# Reading a nanobody interface on Glycoprotein 24A, one substitution at a time

## The surface under the binder

The target was Glycoprotein 24A from the social amoeba *Dictyostelium discoideum*; the sequence used may be a single domain. The binder, a nanobody, covered a mixed surface: an oily loop rich in proline and isoleucine, a polar strand, and a patch of acidic side chains beside an arginine. All structures here were modelled, and whether each change helped or hurt was computed too, never tested at the bench.

Target sequence: MVDLKITLVNEDGESTISGKGHPLPAPLIFPPIYIFRFTQYQTEGKLWDKNEFQIKSGKIEFDGEEYDIPESKGTWSKDDEENAIDVNLHLFRPPEKFFPKN

Starting nanobody sequence: QVQLQESGGGLVQAGGSLRLSCAASGTTFNIILMGWYRQAPGKEREFVATIFLAGLTFYADSVKGRFTISRDNAKNTVYLQMNSLKPEDTAVYYCAVLVLERGTHYKLYEYWGQGTQVTVSS

Predicted starting complex, target first:
């Protein structure tokens, strides 16, 4: 079952990560960096070959909602202790209801 | 629990440079991002720069090109190199970290240093 899907387009084409995941609460005092945690996932495309990436466009699909990602940038990192991956995206004014309360 | 200690503040002439350091100690393995914020008298605390564990950085427009954030992951220390300082950069500079706690529900915690004064004279 796929709870979360992120599609990103860059100079290398389209890349995706999908699976069991959810947004983390939005930080109140940091810049608009939003964190999407996956505990089970499949990846496609070359974007994930590097830990930092530019984004020409994209889409986030979560819980029946979707958000179109404008030109931006992001990173991913692995949490080896919990076997999880965090996808960290610079997003401009995503819907606040998209993210859980802290 | 994370403790933060800033250092490197002081008085400097306009056009000068300072380098701030912030060392994190305690339970540091869950830190996902470190940053710098500042507060001038009578003003709200404002964002200056942040850096993620993977190296992604963000800067406020007012400091872009003049300030550089970096980190030493082995020392859990973040640095702010401040060049071409202006009187408007005068403020108390605070280090902050964002910690992710795991469990049945994820929770983000913000930890703050005590601040270090930066004064830029004209």
């Amino acid at each position: 079952m796929v709870d979360l899907k992120i599609t990103l387009v860059n100079e290398d084409g389209e890349s995706t990560i999908s699976g069991k995941g959810h947004p983390l609460p939005a930080p109140l005092i940091f810049p608009p960096i939003y964190i999407f945690r996956f505990t089970q996932y499949q990846t496609e495309g070359k974007l994930w070959d590097k830990n930092e990436f530019q984004i020409k466009s994209g889409k986030i699909e979560f819980d029946g909602e979707e958000y179109d990602i404008p030109e931006s940038k992001g990173t991913w990192s692995k949490d080896d202790e919990e076997n999880a991956i965090d996808v960290n995206l610079h997003l401009f004014r995503p819907p606040e209801k998209f993210f859980p309360k802290n | 629990q994370v403790q933060l200690q800033e250092s490197g503040g002081g008085l400097v002439q306009a056009g000068g440079s300072l380098r701030l350091s912030c060392a994190a100690s305690g339970t540091t393995f869950n830190i996902i991002l470190m940053g710098w914020y500042r507060q001038a008298p009578g003003k709200e605390r404002e964002f200056v720069a942040t850096i993620f564990l993977a190296g992604l950085t963000f800067y406020a427009d007012s400091v872009k090109g003049r300030f550089t954030i970096s980190r030493d992951n082995a020392k859990n220390t973040v640095y702010l190199q401040m060049n071409s300082l202006k009187p408007e950069d005068t403020a108390v500079y605070y280090c902050a970290v964002l910690v992710l706690e795991r469990g049945t529900h994820y929770k983000l915690y913000e930890y703050w240093g005590q601040g270090t004064q930066v004064t830029v004279s004209s």

Residues are numbered sequentially along each chain, not by an antibody scheme. In the starting model, the binder's Leu98, Leu100, Tyr106 and Leu108, all in CDR3, lay against the oily loop and its neighbors. Its Arg102 formed salt bridges with the target's Asp79, Glu81 and Glu82. From CDR2, Phe52 and Phe58 packed against the target's strands. This design was the first running best, and every step below was compared with the running best of its moment.

## CDR2 edge and CDR3 arm

The first step joined p.Leu56Glu in CDR2 with p.Ala96Leu in CDR3. The double variant was predicted to bind the target worse, so the starting design stayed. Leu56 had packed on the target's Gly74 and Thr75, and its backbone had bonded to the target's Glu52; Ala96 had no steady contact. The new side chains could not be placed reliably, but a glutamate near Glu52 probably brought like charges together.

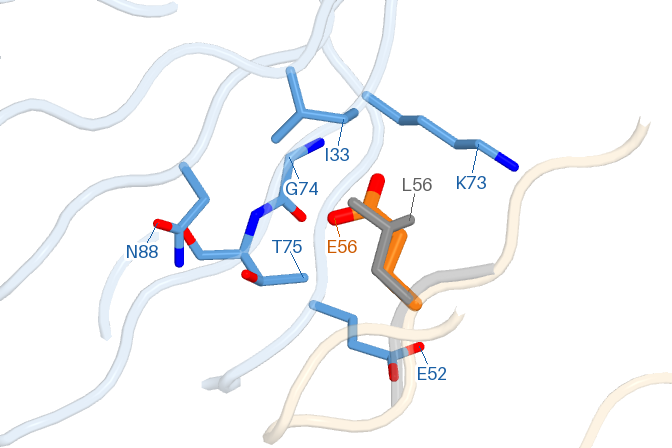
The p.Leu56Glu substitution laid onto the earlier pose, with the old side chain in gray, the new one in orange and target residues including Glu52, Gly74 and Thr75 in blue. Throughout, dashed lines are the polar contacts of just the one model drawn; the text goes by what most predictions agree on, which may be fewer bonds.

The next step paired p.Phe29Gly in CDR1 with p.Tyr106Pro in CDR3. Predicted binding after this pair was weaker, and neither was kept. Tyr106 had packed on the target's His22, Leu24 and Arg37, while Phe29 had touched nothing steadily. With no dependable model of the new contacts, the loss could not be assigned to either change.

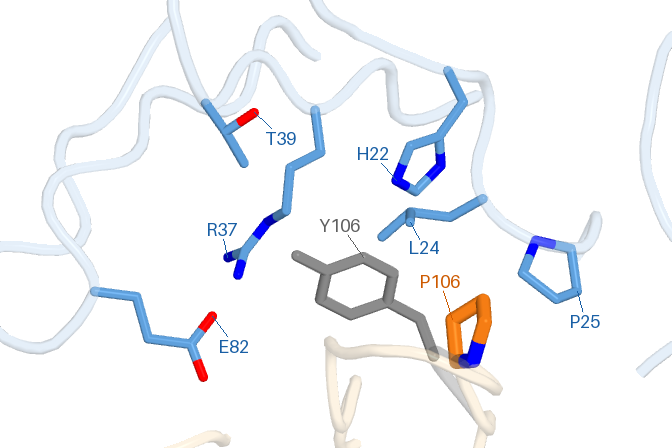
The p.Tyr106Pro substitution laid onto the earlier pose, near the target's His22, Leu24 and Arg37.

Three CDR3 substitutions followed together: p.Arg102His, p.Lys107His and p.Glu110Val. They were expected to render the binder less potent, and the running best was unchanged. Arg102 had held the acidic patch, Lys107 had only grazed the target's Asn102, and Glu110 had packed on the target's Ile29. The new placements were unreliable, though histidine, mostly uncharged at neutral pH, would probably answer the acidic patch less well than arginine.

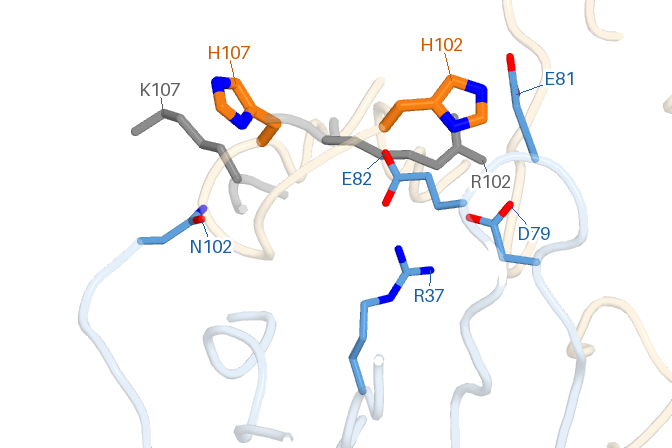
The p.Arg102His and p.Lys107His substitutions laid onto the earlier pose, near the target's Asp79, Glu81, Glu82 and Asn102.

Next came p.Val97Asp with p.Tyr106Arg, both in CDR3. The pair weakened binding, according to the prediction, and was set aside. Val97 had no steady contact to lose, whereas Tyr106 had its packing on His22, Leu24 and Arg37. The new contacts were again uncertain; one plausible cost was a second positive charge near the target's Arg37.

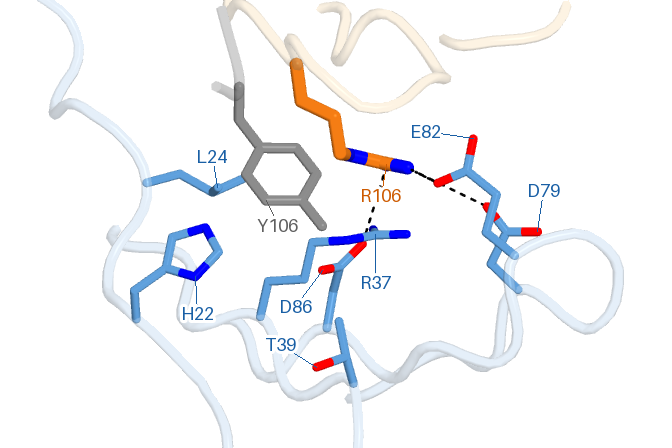
The p.Tyr106Arg substitution near the target's His22, Leu24, Arg37 and Glu82.

## CDR1 and the CDR3 tip

This step combined p.Asn30Tyr in CDR1 with p.Tyr106Pro. The double variant was predicted to bind the target better, and both substitutions were carried forward. Asn30 had made no steady contact, but Tyr30 packed on the target's Asp79. Pro106 kept the packing on His22 and Leu24 and gave up Arg37. Elsewhere, Phe52 gained packing on the target's Thr75 while Phe58 lost Ile33. Proline's compact, nonpolar side chain may suit this spot, but the gain belonged to the pair.

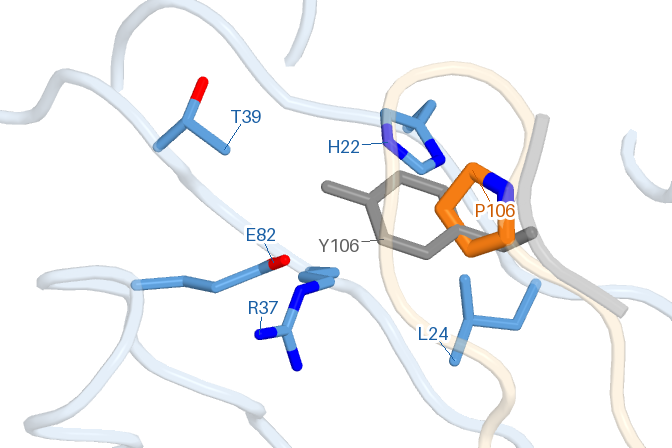
The p.Tyr106Pro substitution near the target's His22, Leu24 and Arg37.

Against this new running best, p.Leu33Pro in CDR1 was tried with p.Glu110Arg in CDR3. Predicted binding was about the same, and neither was adopted. Pro33 lost Leu33's packing on the target's Ile33. Glu110's side chain had bonded to the backbone of Leu28 and Ile29 and packed on Ile29; Arg110 kept only the bond to Leu28 and packed on Pro27 instead. Tyr30 gained a hydrogen bond to the target's Ser77, Phe58 packed on Ile33 and Leu98 on Ile29, gains that may have offset the losses.

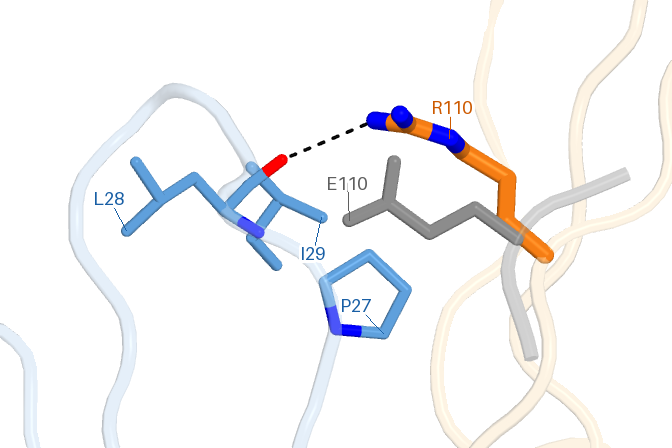
The p.Glu110Arg substitution near the target's Pro27, Leu28 and Ile29.

## CDR2 edge and the turn of CDR3

Here p.Leu56Val in CDR2 was joined to p.His105Asn in CDR3. Together they were predicted to render the binder more potent, and both were carried forward. Val56 packed on the target's Asn51, Glu52 and Thr75, though the backbone bond to Glu52 and the packing on Gly74 were gone. Residue 105 made no steady contact before or after. Nearby, Ala54 now packed on Asn51, Leu98 on Ile29, and Arg102 on Arg37 rather than Glu81. A smaller but still oily side chain may fit this edge well, though the two changes were never separated.

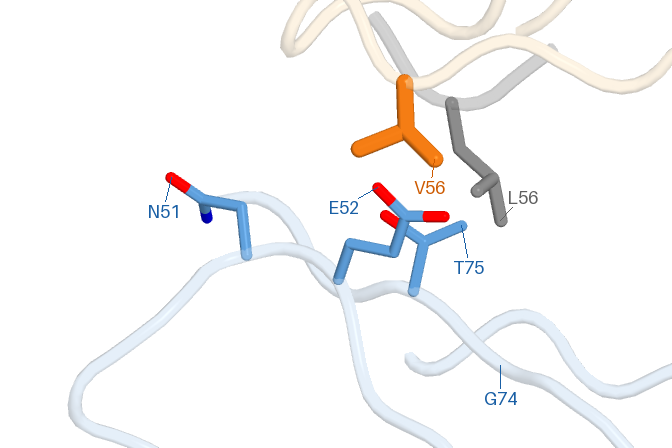
The p.Leu56Val substitution near the target's Asn51, Glu52, Gly74 and Thr75.

The next pair, p.Gly103Asp and p.Thr104Gly, sat in the turn of CDR3. It weakened binding greatly in the prediction, and the running best stood. Gly103 had lightly touched the target's Glu82 and Thr104 its His22; both touches vanished. Such small contacts hardly account for a large drop, but an aspartate facing Glu82 was probably unwelcome.

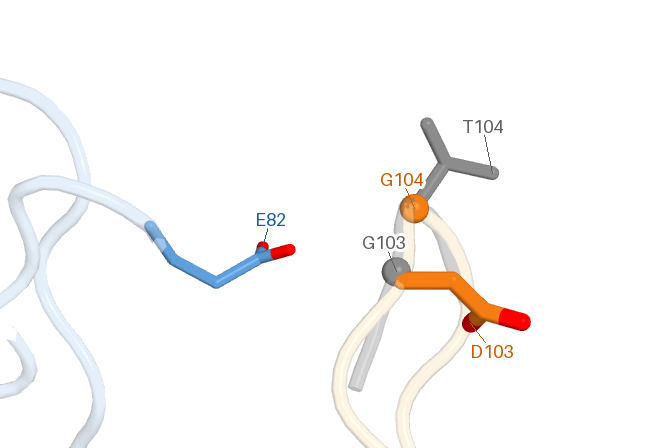
The p.Gly103Asp and p.Thr104Gly substitutions near the target's Glu82.

Then p.Val56Asn in CDR2 was combined with p.Val97Ile and p.Arg102Thr in CDR3. The triple variant was predicted to bind the target far worse and was dropped. Val56 had its packing on Asn51, Glu52 and Thr75, Val97 a slight touch on Ile29, and Arg102 its salt bridges with Asp79 and Glu81. The new side chains had no trustworthy placement, but threonine carries no charge to replace arginine's, a likely part of the cost.

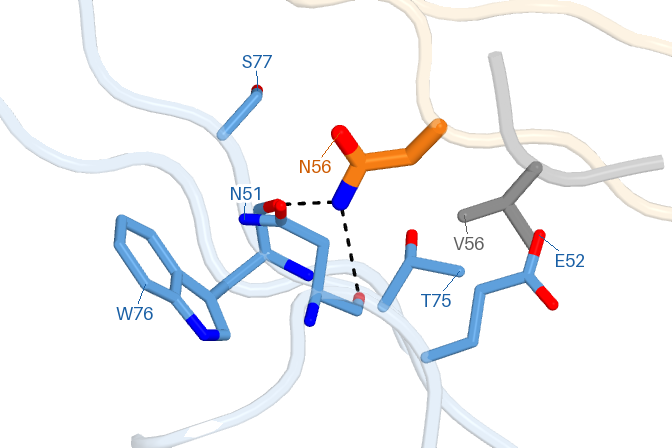
The p.Val56Asn substitution near the target's Asn51, Glu52 and Thr75.

## CDR2 tip and the polar strand

Two CDR2 substitutions, p.Leu53Asn and p.Ala54Asn, came with p.Glu110Asp in CDR3. Predicted binding was stronger, and all three were carried forward. Leu53 had no steady contact; Asn53 formed a hydrogen bond to the target's Ser77. Ala54 had packed on Asn51; Asn54 bonded to Thr75 and to the backbone of Trp76, and packed on Ser77. Asp110 kept its packing on Ile29 but lost Glu110's bonds to the backbone of Leu28 and Ile29. The polar asparagines probably suited this polar strand, although no step isolated them.

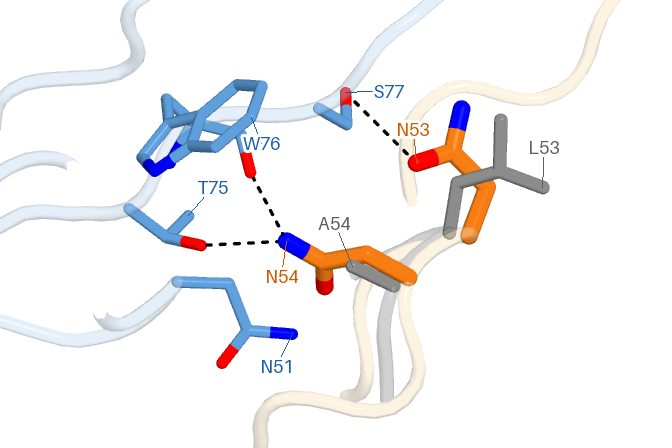
The p.Leu53Asn and p.Ala54Asn substitutions near the target's Asn51, Thr75, Trp76 and Ser77.

Next, p.Asn54Thr was tried with p.Leu100Trp and p.Pro106His in CDR3. The set was expected to render the binder much less potent, and none was kept. At stake were Asn54's bonds to Thr75 and Trp76, Leu100's packing on Leu24 and Arg37, and Pro106's on His22 and Leu24. No new contacts could be modelled with confidence. Tryptophan's greater bulk may have been hard to fit at position 100, but the blame remained shared.

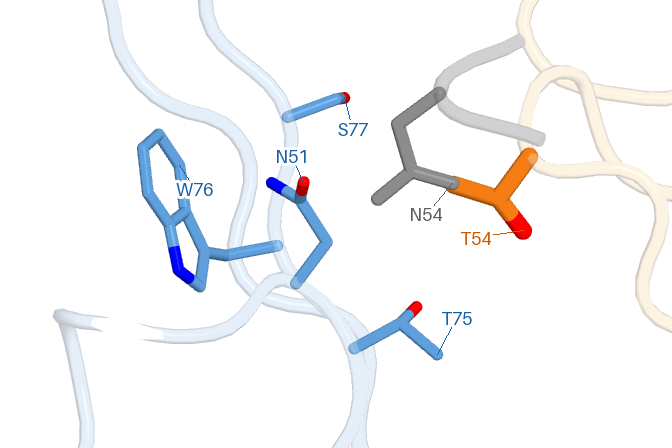
The p.Asn54Thr substitution near the target's Thr75, Trp76 and Ser77.

The step after that paired p.Thr57Ala in CDR2 with p.Thr104Asp in CDR3. The pair had essentially no effect on predicted binding, and the running best was retained. Ala57 kept the same faint touch on the target's Glu52, and Asp104 made only a slight one on His22. Both positions probably lie at the margin of the interface.

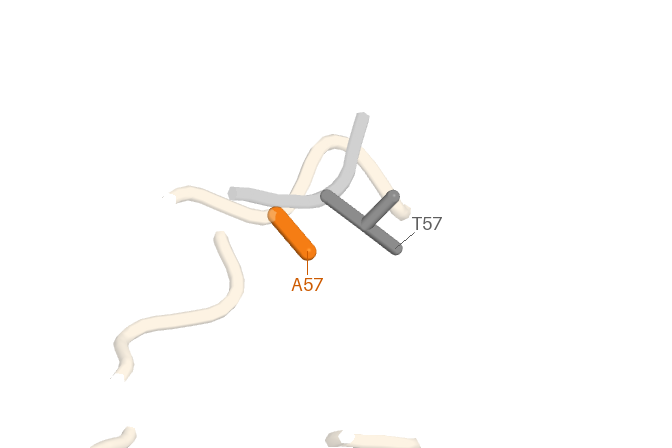
The p.Thr57Ala substitution, with no target residue close enough to be drawn.

## CDR3 core and the aromatic pair

Three CDR3 substitutions came next: p.Arg102Ile, p.Pro106Lys and p.Leu108Ile. The triple variant was predicted to bind the target far worse and was rejected. Ile102 lost the salt bridges with Asp79 and Glu81, keeping a slight touch on Glu81. Lys106 gained a salt bridge with Glu82 but lost the packing on His22 and Leu24. Ile108 still packed on Leu24, without Pro27 and Ile35. The uncharged isoleucine at 102 probably contributed, leaving the acidic patch poorly matched.

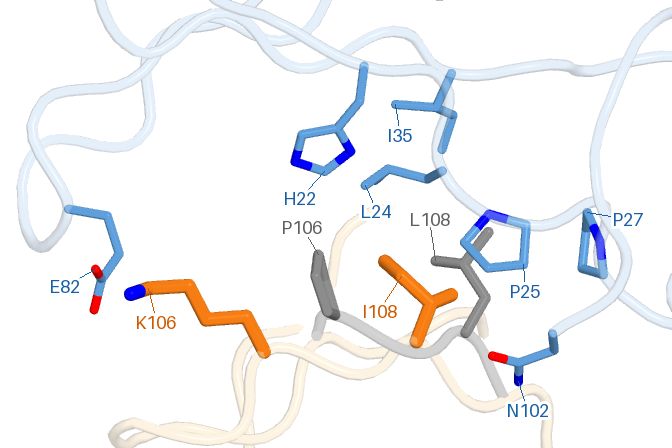
The p.Leu108Ile and p.Pro106Lys substitutions near the target's His22, Leu24, Pro27, Ile35 and Glu82.

Then p.Phe52Ile in CDR2 was joined to p.Leu108Pro in CDR3. Predicted binding was far weaker, and both were discarded. Phe52 had packed on the target's Ile33, Thr75 and Asn88; Ile52 only brushed them. Pro108 packed on Pro25, losing Leu24, Pro27, Ile35 and the backbone bond to Asn102. Asn54 also lost its bond to Thr75. Losing the broad aromatic ring was probably one cause among several.

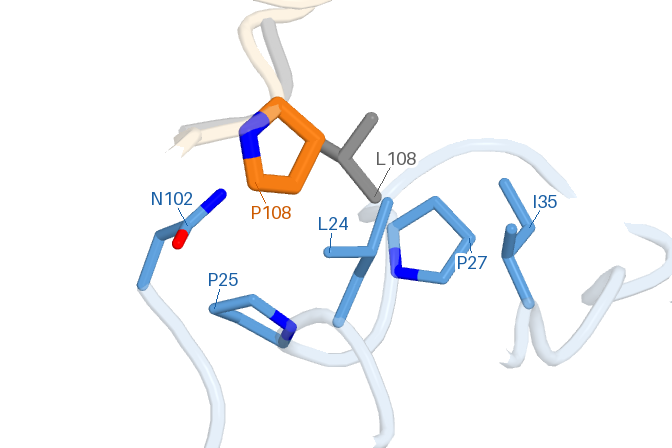
The p.Leu108Pro substitution near the target's Leu24, Pro25, Pro27, Ile35 and Asn102.

The following step set p.Tyr30Asn in CDR1 beside p.Phe52Leu and p.Phe58Leu in CDR2. They were predicted to render the binder far less potent, so none entered the running best. Asn30 lost the packing on Asp79, Leu52 touched Thr75 and Asn88 only lightly, and Leu58 kept His90 but not Lys73 or Gly74. The whole pose shifted. Leucine, smaller than phenylalanine, probably filled these contacts less well.

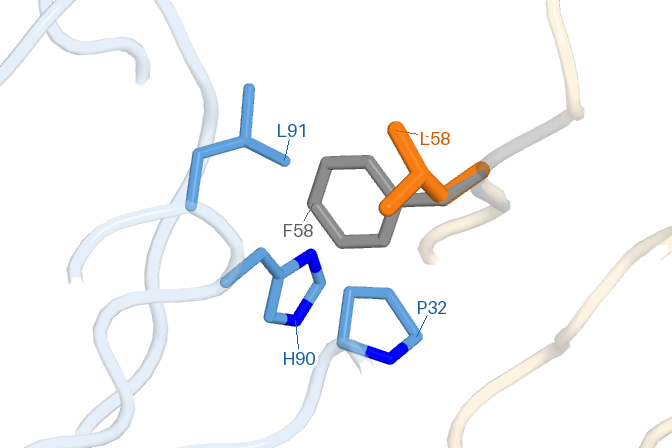
The p.Phe58Leu substitution, with the old binder laid onto the new pose, near the target's Pro32, His90 and Leu91.

## The margins and the oily loop

Another step tried p.Thr57Ala again, now with p.Glu101Ile in CDR3. The pair left predicted binding about unchanged and was not adopted. Ala57 once more kept its faint touch on Glu52, and residue 101 had no steady contact in either form, which fits a minor role for both.

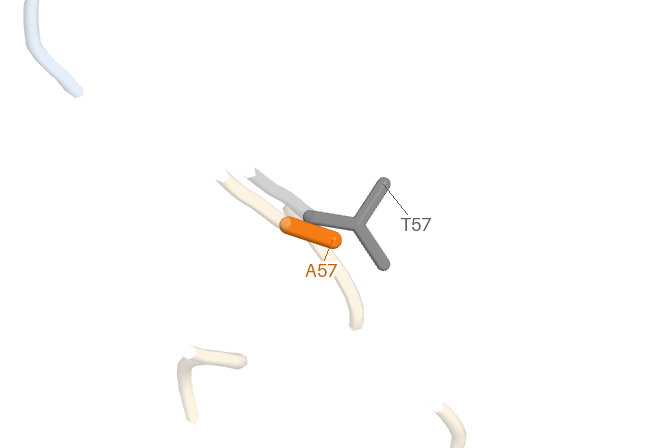
The p.Thr57Ala substitution in the variant with p.Glu101Ile, with no target residue close enough to be drawn.

Next, p.Tyr30Arg and p.Leu33Phe in CDR1 accompanied p.Leu108Asn in CDR3. The triple variant was predicted to bind the target worse, and the running best held. Arg30 gained salt bridges with Asp79 and Asp86 and a bond to Ser77, but came near the like-charged Arg37. Phe33 added packing on Ile29. Asn108 bonded to the backbone of Pro25, yet lost all packing on Leu24, Pro27 and Ile35. Polar asparagine was probably a poor match for that oily pocket.

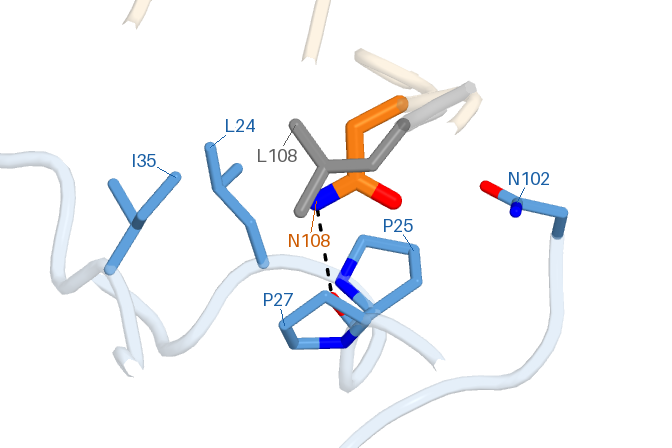
The p.Leu108Asn substitution near the target's Leu24, Pro25, Pro27, Ile35 and Asn102.

Then p.Gly103Ser was tried with p.Asp110Glu, both in CDR3. Predicted binding was about the same, and the running best was kept. Ser103 lost the slight touch on Glu82, while Glu110 regained packing on Pro27 and Leu28 and bonds to the backbone of Leu28 and Ile29. The contacts do not explain why these additions brought no predicted gain.

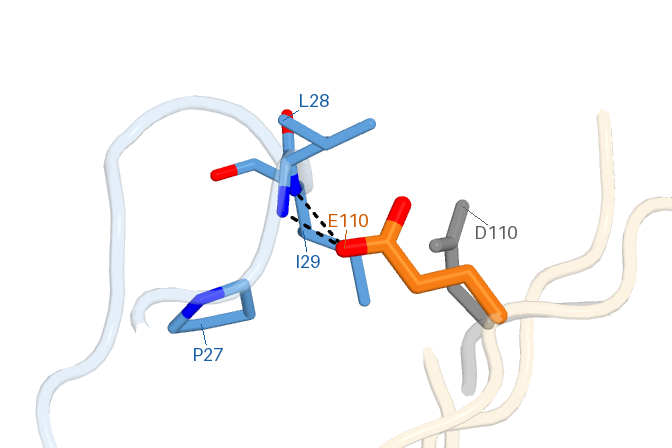
The p.Asp110Glu substitution near the target's Pro27, Leu28 and Ile29.

## The whole interface

The overall best was the design carrying p.Asn30Tyr, p.Leu53Asn, p.Ala54Asn, p.Leu56Val, p.His105Asn, p.Tyr106Pro and p.Glu110Asp. It was predicted to bind far better than the starting design, with moderate confidence in its modelled interface.

Final nanobody sequence: QVQLQESGGGLVQAGGSLRLSCAASGTTFYIILMGWYRQAPGKEREFVATIFNNGVTFYADSVKGRFTISRDNAKNTVYLQMNSLKPEDTAVYYCAVLVLERGTNPKLYDYWGQGTQVTVSS

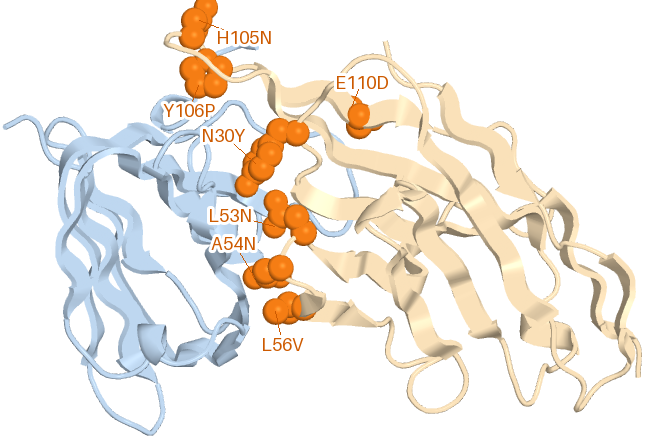
The whole final complex, with the target in pale blue, the binder in pale orange and the side chains that differ from the start as orange spheres.

## What this target wants from a binder

The predictions favored a long, positively charged side chain at Arg102, facing the target's Asp79 and Glu81: histidine, threonine and isoleucine all appeared in losing sets. They also favored leucine at 108 against Leu24, Pro27 and Ile35, since isoleucine, proline and asparagine fared no better there. Phenylalanine looked preferable at 52 and 58, where smaller side chains came with large predicted losses.

Along the polar strand, asparagines at 53 and 54 suited Thr75, Trp76 and Ser77. A compact oily residue was favored at 56, where glutamate and asparagine both appeared in weaker variants. Tyrosine at 30 was favored over asparagine and arginine. At 106, proline was part of one gain and one loss, while arginine, lysine and histidine appeared only in losses.

Positions 57 and 101 seemed permissive, and 110 accepted aspartate, glutamate or arginine without clear change. The predictions advise against adding negative charge near Glu52 and, less certainly, Glu82. Because every step changed several residues at once, these remain preferences to test singly, not settled rules.